User: The target is a DUF1834 family protein from Parabacteroides.

Target sequence: MKHILEAVMERLQEQVPDLRYIAEDWGQLDFYNDAPPVKFPCALISVSNIKFESQTAGTRWATMTILIRVADAPAVSGTMAAPEAYRNRAFAIFDLMDTIGNVLYAFGGDEFNELEQKTITHYSREDAIREYAMLFETEYAIDSE

Starting antibody Fv: VH: EVQLVESGGGLVQPGGSLRLSCAASEFSVSRYRMSWVRQAPGKGLEWVSVILALGYTNYADSVKGRFTISRDNSKNTLYLQMNSLRAEDTGVYYCARSSIIDGDYWGQGTLVTVSS VL: DIQMTQSPSSLSASVGDRVTITCQASQDVYLDLNWYQQKPGKAPKLLIFDITNLDTGVPSRFSASGSGTDFTFTISSLQPEDIATYYCHQDDFLSSTFGQGTRLEIK

A model of the two together, with the target as the first chain:
């Protein structure tokens, strides 16, 4: 479990250098006093679900759902009335999500299967933070010692 | 060792043009956020321009429309094309790779003097 | 653009004194707040990143704190080699801003 999260985080750090903050999600965007303790744009990684199955003799399998919250707080307007450079800044989060999807496409390791991208979901917030959730799925063997 | 070496500074008349270069070693300029920062004599640091790994660029308002940041990946070199130079553009120009993940690196600076 | 205002613009202090420099941002900068030291004729040197974290090799007499828009940099016991100009700095996705600097001198 831990190894899979570390592998994904290392992959993002190496292959998506314009992300300014990559961390496990411990509520940085949800529970803070003055301001979220992050840099933008960021990716916060968590395990949203693990489903345990028994598929083969002597081997137990788990299906892990990985959630990547991609967030940005651009200080500029993204309206069509704004200068093009301001609009491009406001929409950079989409280029980052495309990059994350491409970088994690079929990414796997010795102890986990290739990731499959499942969804991208927009979360509306009441503050200036823009957030999308990217969902990926992988499988791993539990008793493959 | 990561190194950044600026060159191309010199004396130029107002209205003139100059191109600064920043040669990088031990990393690819295409994979990092790269910046130009300047300092007028006896004054503070002023950010000038940035280029991201994604290729996005931006400029300080004081230089927008006159300066262009670029890079040549085959030469592993960052550039700053400075046009329509003014006296207030005089200063030492630094290139920098400011990555909190991979460390903070600055060149030695190159002097640009805009004077009649 | 974000404005960064440092206070004071200059100060003199004696060896062993506690020195405090403040920085105020025009808007929330989250963790994007750093402190640089610059000695005459040299490139700036990063001391503190992400508000509070000391860069490698930086003496423990340097510290910083703050959140949101208000930030403080402290030298707990001033040493002669600390003569320099100090800058707060914020680094956004596509922009960067330095404070105007605080020139520190030894009495």

Reply: All structures and binding outcomes here are predictions from modeled complexes, not measurements.

User: Numbering each chain sequentially, the first step is heavy-chain L54K/light-chain L94Y. L54 packs against target D18 and L96, with a backbone hydrogen bond to D18, and L94 rests on target R89. Briefly, what happens to binding?

Reply: It is predicted to suffer badly, and no reliable pose emerges. Lysine may be unwelcome beside target L96, or tyrosine too bulky at R89. The starting design remains the parent sequence.

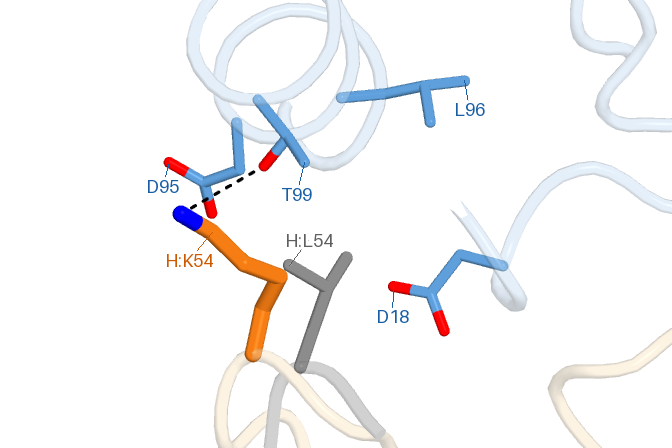
Heavy-chain L54K near target D18, D95, L96 and T99, with the old side chain gray, the new one orange and target residues blue. Only one of the repeated predictions is pictured each time, with dashes for its possible hydrogen bonds; the discussion ignores those that don't recur across predictions.

User: Next is heavy-chain R31Y/light-chain L31E. R31 grazes target E14, Q15 and P17. L31 packs against target Y21, P37 and V38 and bonds backbone to backbone with V38. Is binding preserved?

Reply: No, predicted binding is greatly reduced, with no trustworthy pose. Glutamate on that hydrophobic patch is a plausible cause, though the two mutations cannot be separated. Both are dropped.

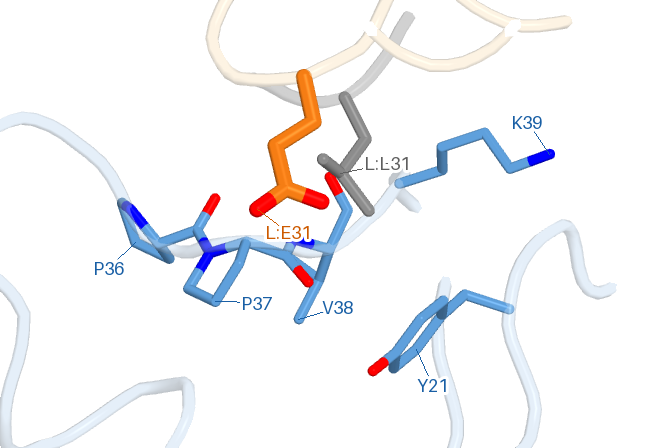
Light-chain L31E, laid onto the earlier pose, with target Y21, P37, V38 and K39.

User: Consider heavy-chain I100R/light-chain F93L, both in third CDRs. I100 has no steady contact, while F93 touches target D18, R20, P41, R89 and A92. Which way does affinity shift?

Reply: Upward; predicted affinity rises, and this becomes the parent sequence. R100 only brushes target R20 in this model. L93 keeps target P41 and R89, and light-chain L94 gains target N88. Leucine may fit more comfortably than a ring, but the contacts do not show which mutation helps.

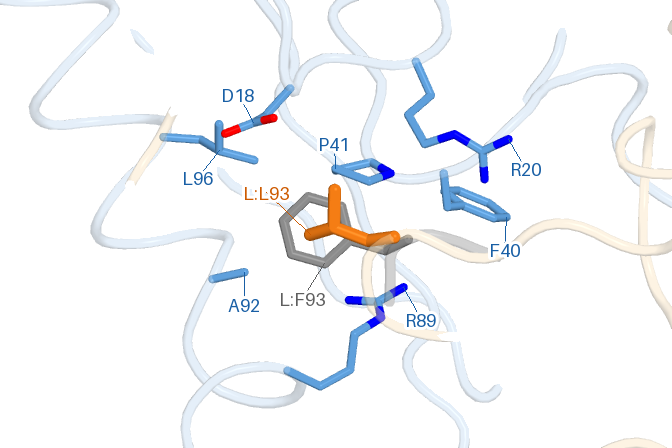
Light-chain F93L among target D18, R20, P41, R89 and A92.

User: Give me a call on heavy-chain A53F/light-chain L93I. A53 packs on target P17 and hydrogen-bonds through the backbone to D18, and L93 lies against target P41 and R89. Keep, cut or indifferent?

Reply: Cut; modeled binding worsens sharply. Both new residues keep those contacts and add packing on target D18, while light-chain D50 stops packing on target K39. The larger ring or isoleucine's branch near the backbone may strain the fit.

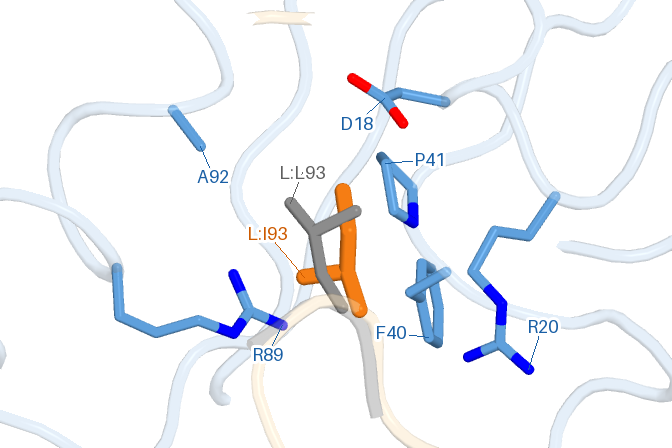
Light-chain L93I beside target D18, P41 and R89.

User: Take heavy-chain Y56W/light-chain D55Q. Y56 packs on the target helix at N88 and D95 and hydrogen-bonds to D95, while D55 has no steady contact. True or false: this boosts affinity.

Reply: False; predicted affinity goes down, so neither is kept. W56 adds packing on target A92 but loses the hydrogen bond, and Q55 stays clear of the target. Heavy-chain R100 gains bonds to the backbone of target Q13 and P17, yet losing tyrosine's hydroxyl may matter more.

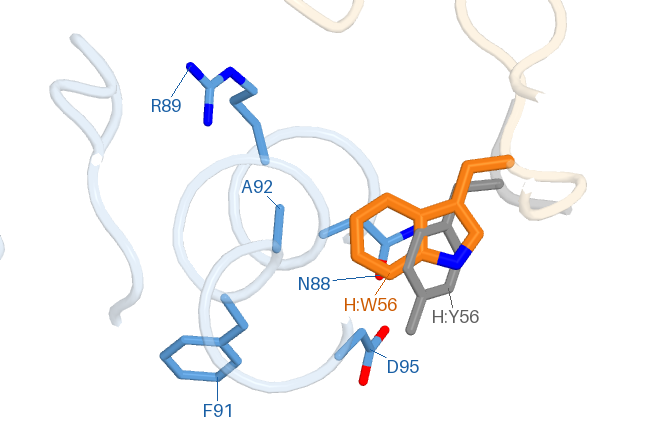
Heavy-chain Y56W against target N88, A92 and D95.

User: Now heavy-chain D104F with light-chain D55Q/L94M. Neither aspartate steadily touches the target, and L94 packs on target N88 and R89. Is this variant a poorer binder than the parent sequence?

Reply: No, it is predicted to bind better, and all three carry forward. M94 touches the same residues, F104 and Q55 make no steady contact, and heavy-chain R33 now packs on target R20 despite their like charges. These contacts offer no clear explanation for the gain.

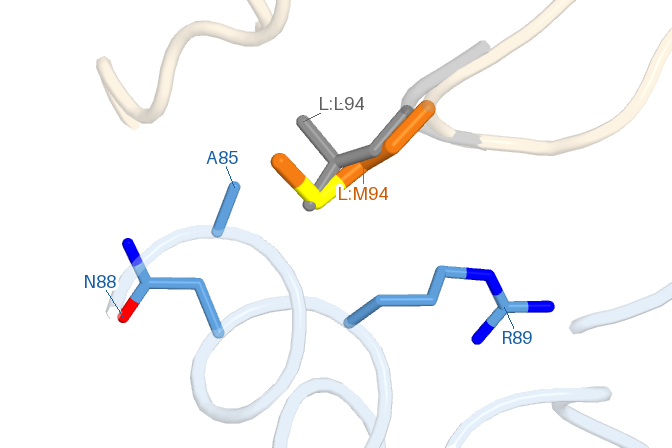
Light-chain L94M near target A85, N88 and R89.

User: Light-chain L31Y comes alone, replacing the CDR-L1 leucine that packs on target Y21, P37 and V38 and bonds to V38's backbone. Briefly, the effect on binding?

Reply: It impairs predicted binding and is dropped. Y31 lies against target A35, P36 and P37, giving up Y21, V38 and the backbone bond. Light-chain Y30, D32 and D91 each lose a packing contact too. The ring seems too large for leucine's place.

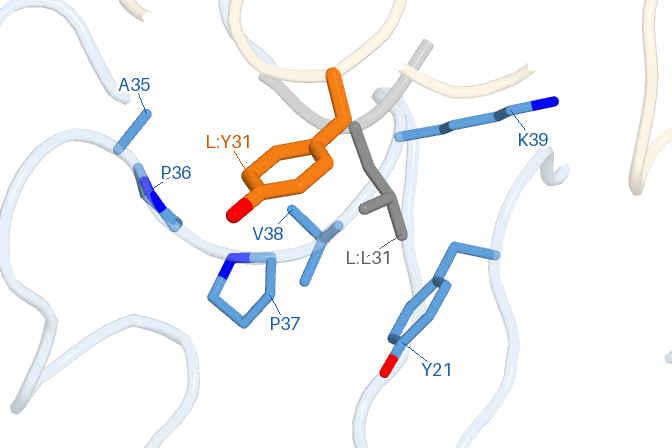
Light-chain L31Y by target Y21, A35, P36, P37 and V38.

User: What about heavy-chain Y56W/S99G with light-chain L31Y? Y56 bonds to target D95 and packs there and on N88, S99 grazes target K39, and L31 sits on target Y21, P37 and V38. Is binding preserved?

Reply: No, it is reduced in the model, and the parent sequence stays. W56 packs on target A92 and D95 without the hydrogen bond, G99 has no steady contact, and Y31 again shifts toward target A35 and P36. L31Y hurts on its own, so the share of the other two is unclear.

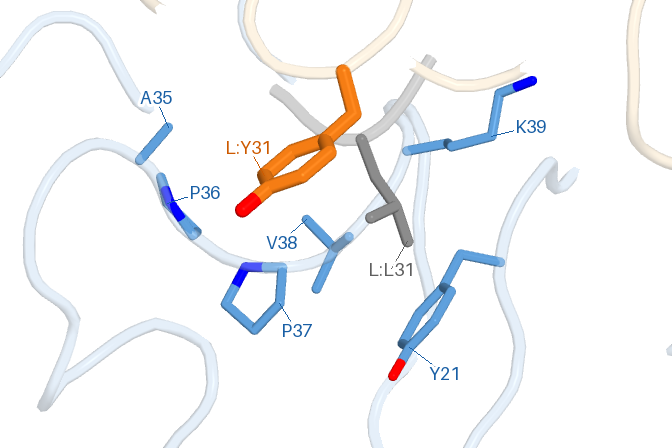
Light-chain L31Y with target Y21, A35, P36, P37 and V38.

User: Light-chain D50S replaces a CDR-L2 aspartate that forms a salt bridge with target K39. Predict the direction of affinity.

Reply: Downward; affinity likely drops steeply, so D50 stays. Serine hardly reaches the lysine. Light-chain D32 also stops packing on target K39, and light-chain L31 loses its backbone bond to target V38. The charge pair probably holds this whole target loop against the light chain.

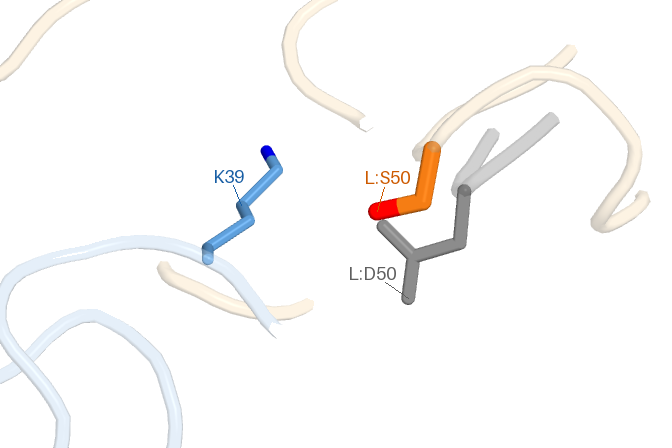
Light-chain D50S facing target K39.

User: Next, heavy-chain R100N/light-chain M94L. In the parent sequence, R100 hydrogen-bonds to the backbone of target Q13, V16, P17 and L19, packs on Q13, R20 and I22, and bonds through its own backbone to K39. M94 touches target N88 and R89. Keep, cut or indifferent?

Reply: Indifferent; predicted binding is about flat, and the parent sequence stands. N100 retains target L19, R20 and K39, while L94 matches methionine's contacts. Arginine's extra bonds appear dispensable, unless the two mutations offset each other.

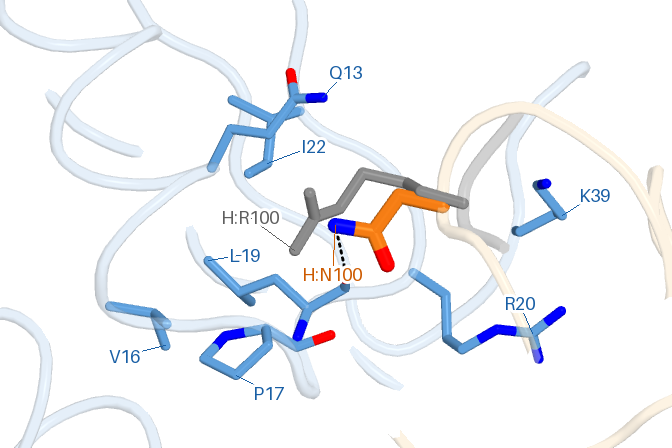
Heavy-chain R100N among target Q13, V16, P17, L19, R20, I22 and K39.

User: Take light-chain D28N/L93I. D28 just brushes target A35, and L93 now packs on target D18, R20, P41 and R89. True or false: these raise affinity.

Reply: False; computed affinity falls, and both are dropped. N28 grazes target D34 and A35. I93 loses target R20, as does the packing from heavy-chain R33 and light-chain D91. Isoleucine's shape may disturb this cluster, though it is never tested alone.

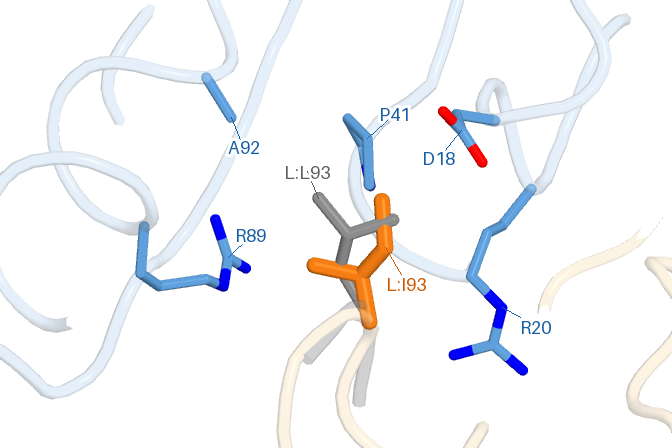
Light-chain L93I with target D18, R20, P41 and R89.

User: Heavy-chain Y56W/R100T replaces the tyrosine on target N88 and D95 and the arginine that reaches the backbone from target Q13 to L19. Is this a poorer binder?

Reply: Yes, it is predicted to be poorer and is set aside. W56 keeps the packing but again lacks the bond to target D95. T100 retains only the packing on target R20 and the backbone bond to K39. Either loss of hydrogen bonding could contribute.

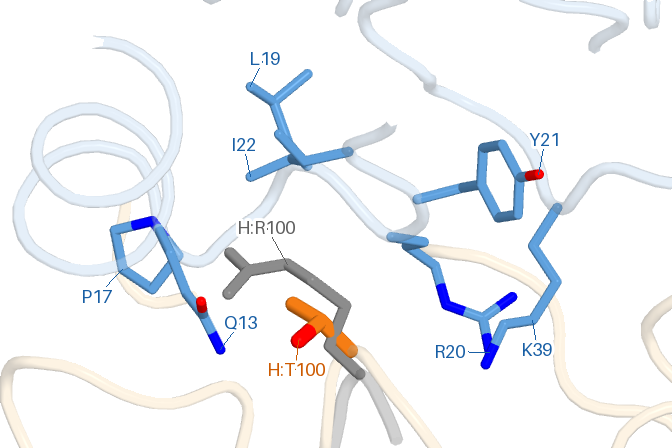
Heavy-chain R100T near target Q13, L19, R20, I22 and K39.

User: Now heavy-chain L54H with light-chain Y30L/D32Y. L54 touches target D18, D95 and L96, and Y30 covers target A35, P36, F40 and A73. D32 forms a salt bridge with target R20 and packs on K39. Briefly, what of binding?

Reply: It is severely impaired in the prediction, with no dependable pose, so none carries forward. A hydrophobic contact, an aromatic surface and a charge pair all change at once, and any could be responsible.

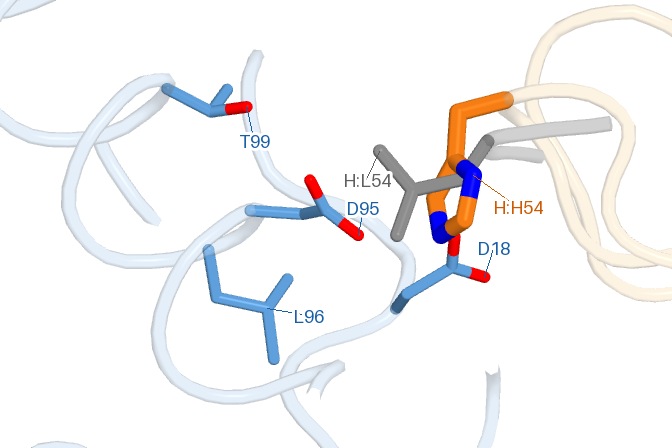
Heavy-chain L54H, laid onto the earlier pose, beside target D18, D95, L96 and T99.

User: Light-chain D28V changes only the CDR-L1 aspartate that brushes target A35. Is binding preserved?

Reply: Preserved and improved, by prediction, making this the parent sequence. V28 still only skims target A35, while light-chain D91 and L93 each shed a packing contact. New contacts do not explain the gain; removing a negative charge near target D34 might.

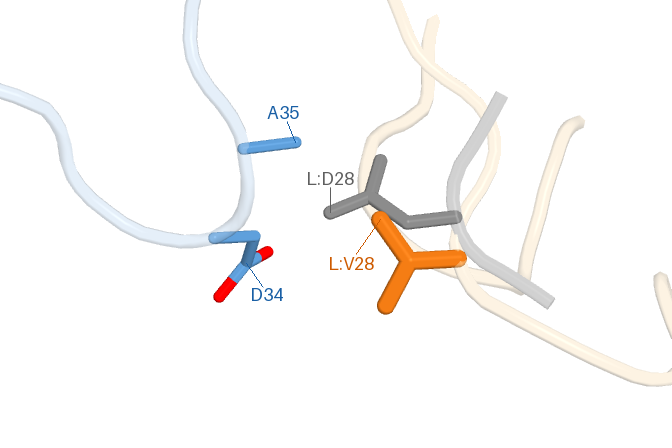
Light-chain D28V near target D34 and A35.

User: Consider heavy-chain L54K with light-chain D32H/L93M. L54 sits on target D18 and L96, D32 pairs with target R20 and touches K39, and L93 packs on target R20, P41 and R89. Which way does affinity go?

Reply: Downward; expected affinity plunges, no credible pose is found, and all three are dropped. Lysine again replaces a hydrophobic contact, and histidine cannot supply aspartate's negative charge. Both are suspects, and methionine's effect cannot be read.

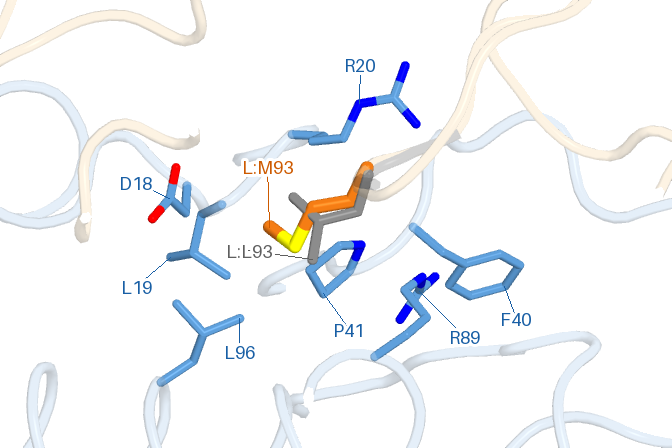
Light-chain L93M, laid onto the earlier pose, among target D18, R20, P41 and R89.

User: Light-chain D92Q replaces the CDR-L3 aspartate in a salt bridge with target R89. What is your call?

Reply: Cut; predicted binding is far worse. Q92 loses the salt bridge and merely grazes target R20. Light-chain M94 also leaves target N88, and heavy-chain N58 leaves target A85. The charge pair probably anchors the antibody to this helix.

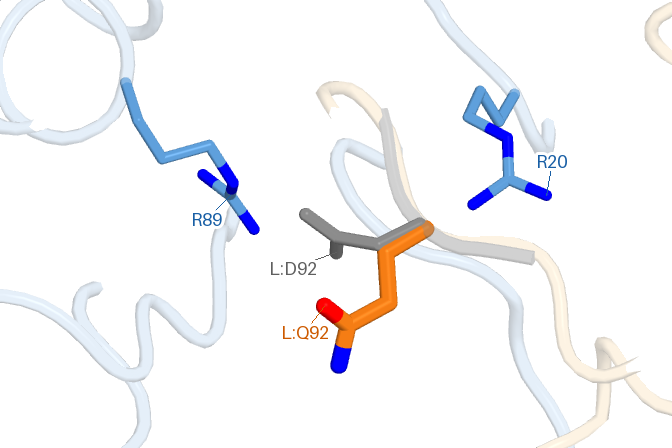
Light-chain D92Q with target R20 and R89.

User: Take heavy-chain Y56R/R100N with light-chain Y30F. Y56 packs on target N88 and D95 and bonds to D95. R100 bonds to the backbone of target Q13, V16 and L19, and Y30 covers target A35, P36, F40 and A73. True or false: affinity rises.

Reply: False; modeled affinity declines, and the parent sequence is unchanged. R56 forms a salt bridge with target D95 but loses the packing. N100 holds only target R20 and K39, while F30 keeps all of tyrosine's contacts. Since R100N appears in an earlier variant that holds level, losing the ring at 56 is a reasonable but unproven cause.

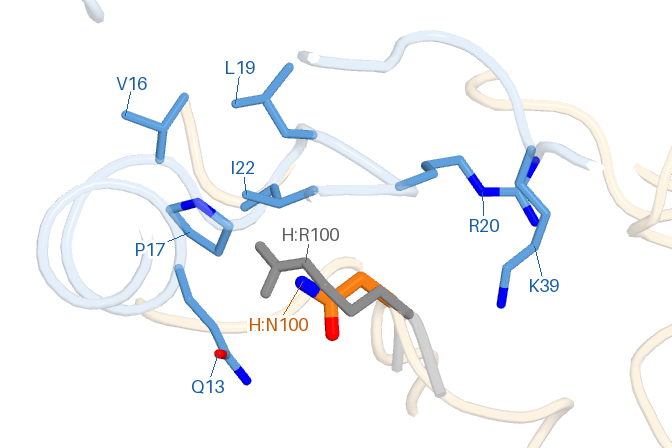
Heavy-chain R100N beside target Q13, V16, L19, R20, I22 and K39.

User: Which design is best overall?

Reply: The one from the D28V step, carrying heavy-chain I100R/D104F and light-chain D28V/D55Q/F93L/L94M. It is predicted to bind far better than the start, with a confidently modeled interface.

Its sequence: VH: EVQLVESGGGLVQPGGSLRLSCAASEFSVSRYRMSWVRQAPGKGLEWVSVILALGYTNYADSVKGRFTISRDNSKNTLYLQMNSLRAEDTGVYYCARSSRIDGFYWGQGTLVTVSS VL: DIQMTQSPSSLSASVGDRVTITCQASQVVYLDLNWYQQKPGKAPKLLIFDITNLQTGVPSRFSASGSGTDFTFTISSLQPEDIATYYCHQDDLMSSTFGQGTRLEIK

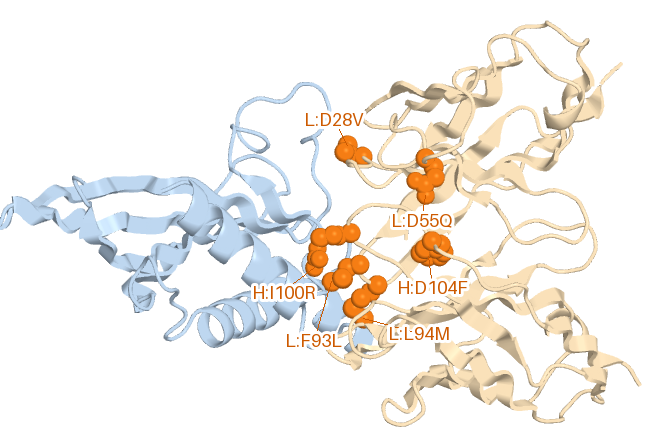
The final complex, with the target pale blue, the binder pale orange and side chains that differ from the start as orange spheres.

User: What does this target want from a binder?

Reply: The predictions favor light-chain aspartates facing the target's basic residues: D50 for K39, D92 for R89, and D32 and D91 for R20. The first two have the firmest support, since neutralizing either alone is very costly. At light-chain 28, near target D34, valine does better than aspartate.

They also favor modestly sized hydrophobic side chains, with leucine at light-chain 31 against target Y21, P37 and V38. On evidence from combined mutations only, leucine suits light-chain 93 and heavy-chain 54, and heavy-chain 56 prefers tyrosine, which both packs and bonds to target D95. Light-chain Y30 supplies a ring over target P36 and F40. Heavy-chain 100 appears to accept arginine or asparagine, and light-chain 94 methionine or leucine.

The models argue against losing those salt bridges or putting tyrosine at light-chain 31. More tentatively, they disfavor charge at light-chain 31 or heavy-chain 54, tryptophan at heavy-chain 56, isoleucine at light-chain 93 and bulk at heavy-chain 53.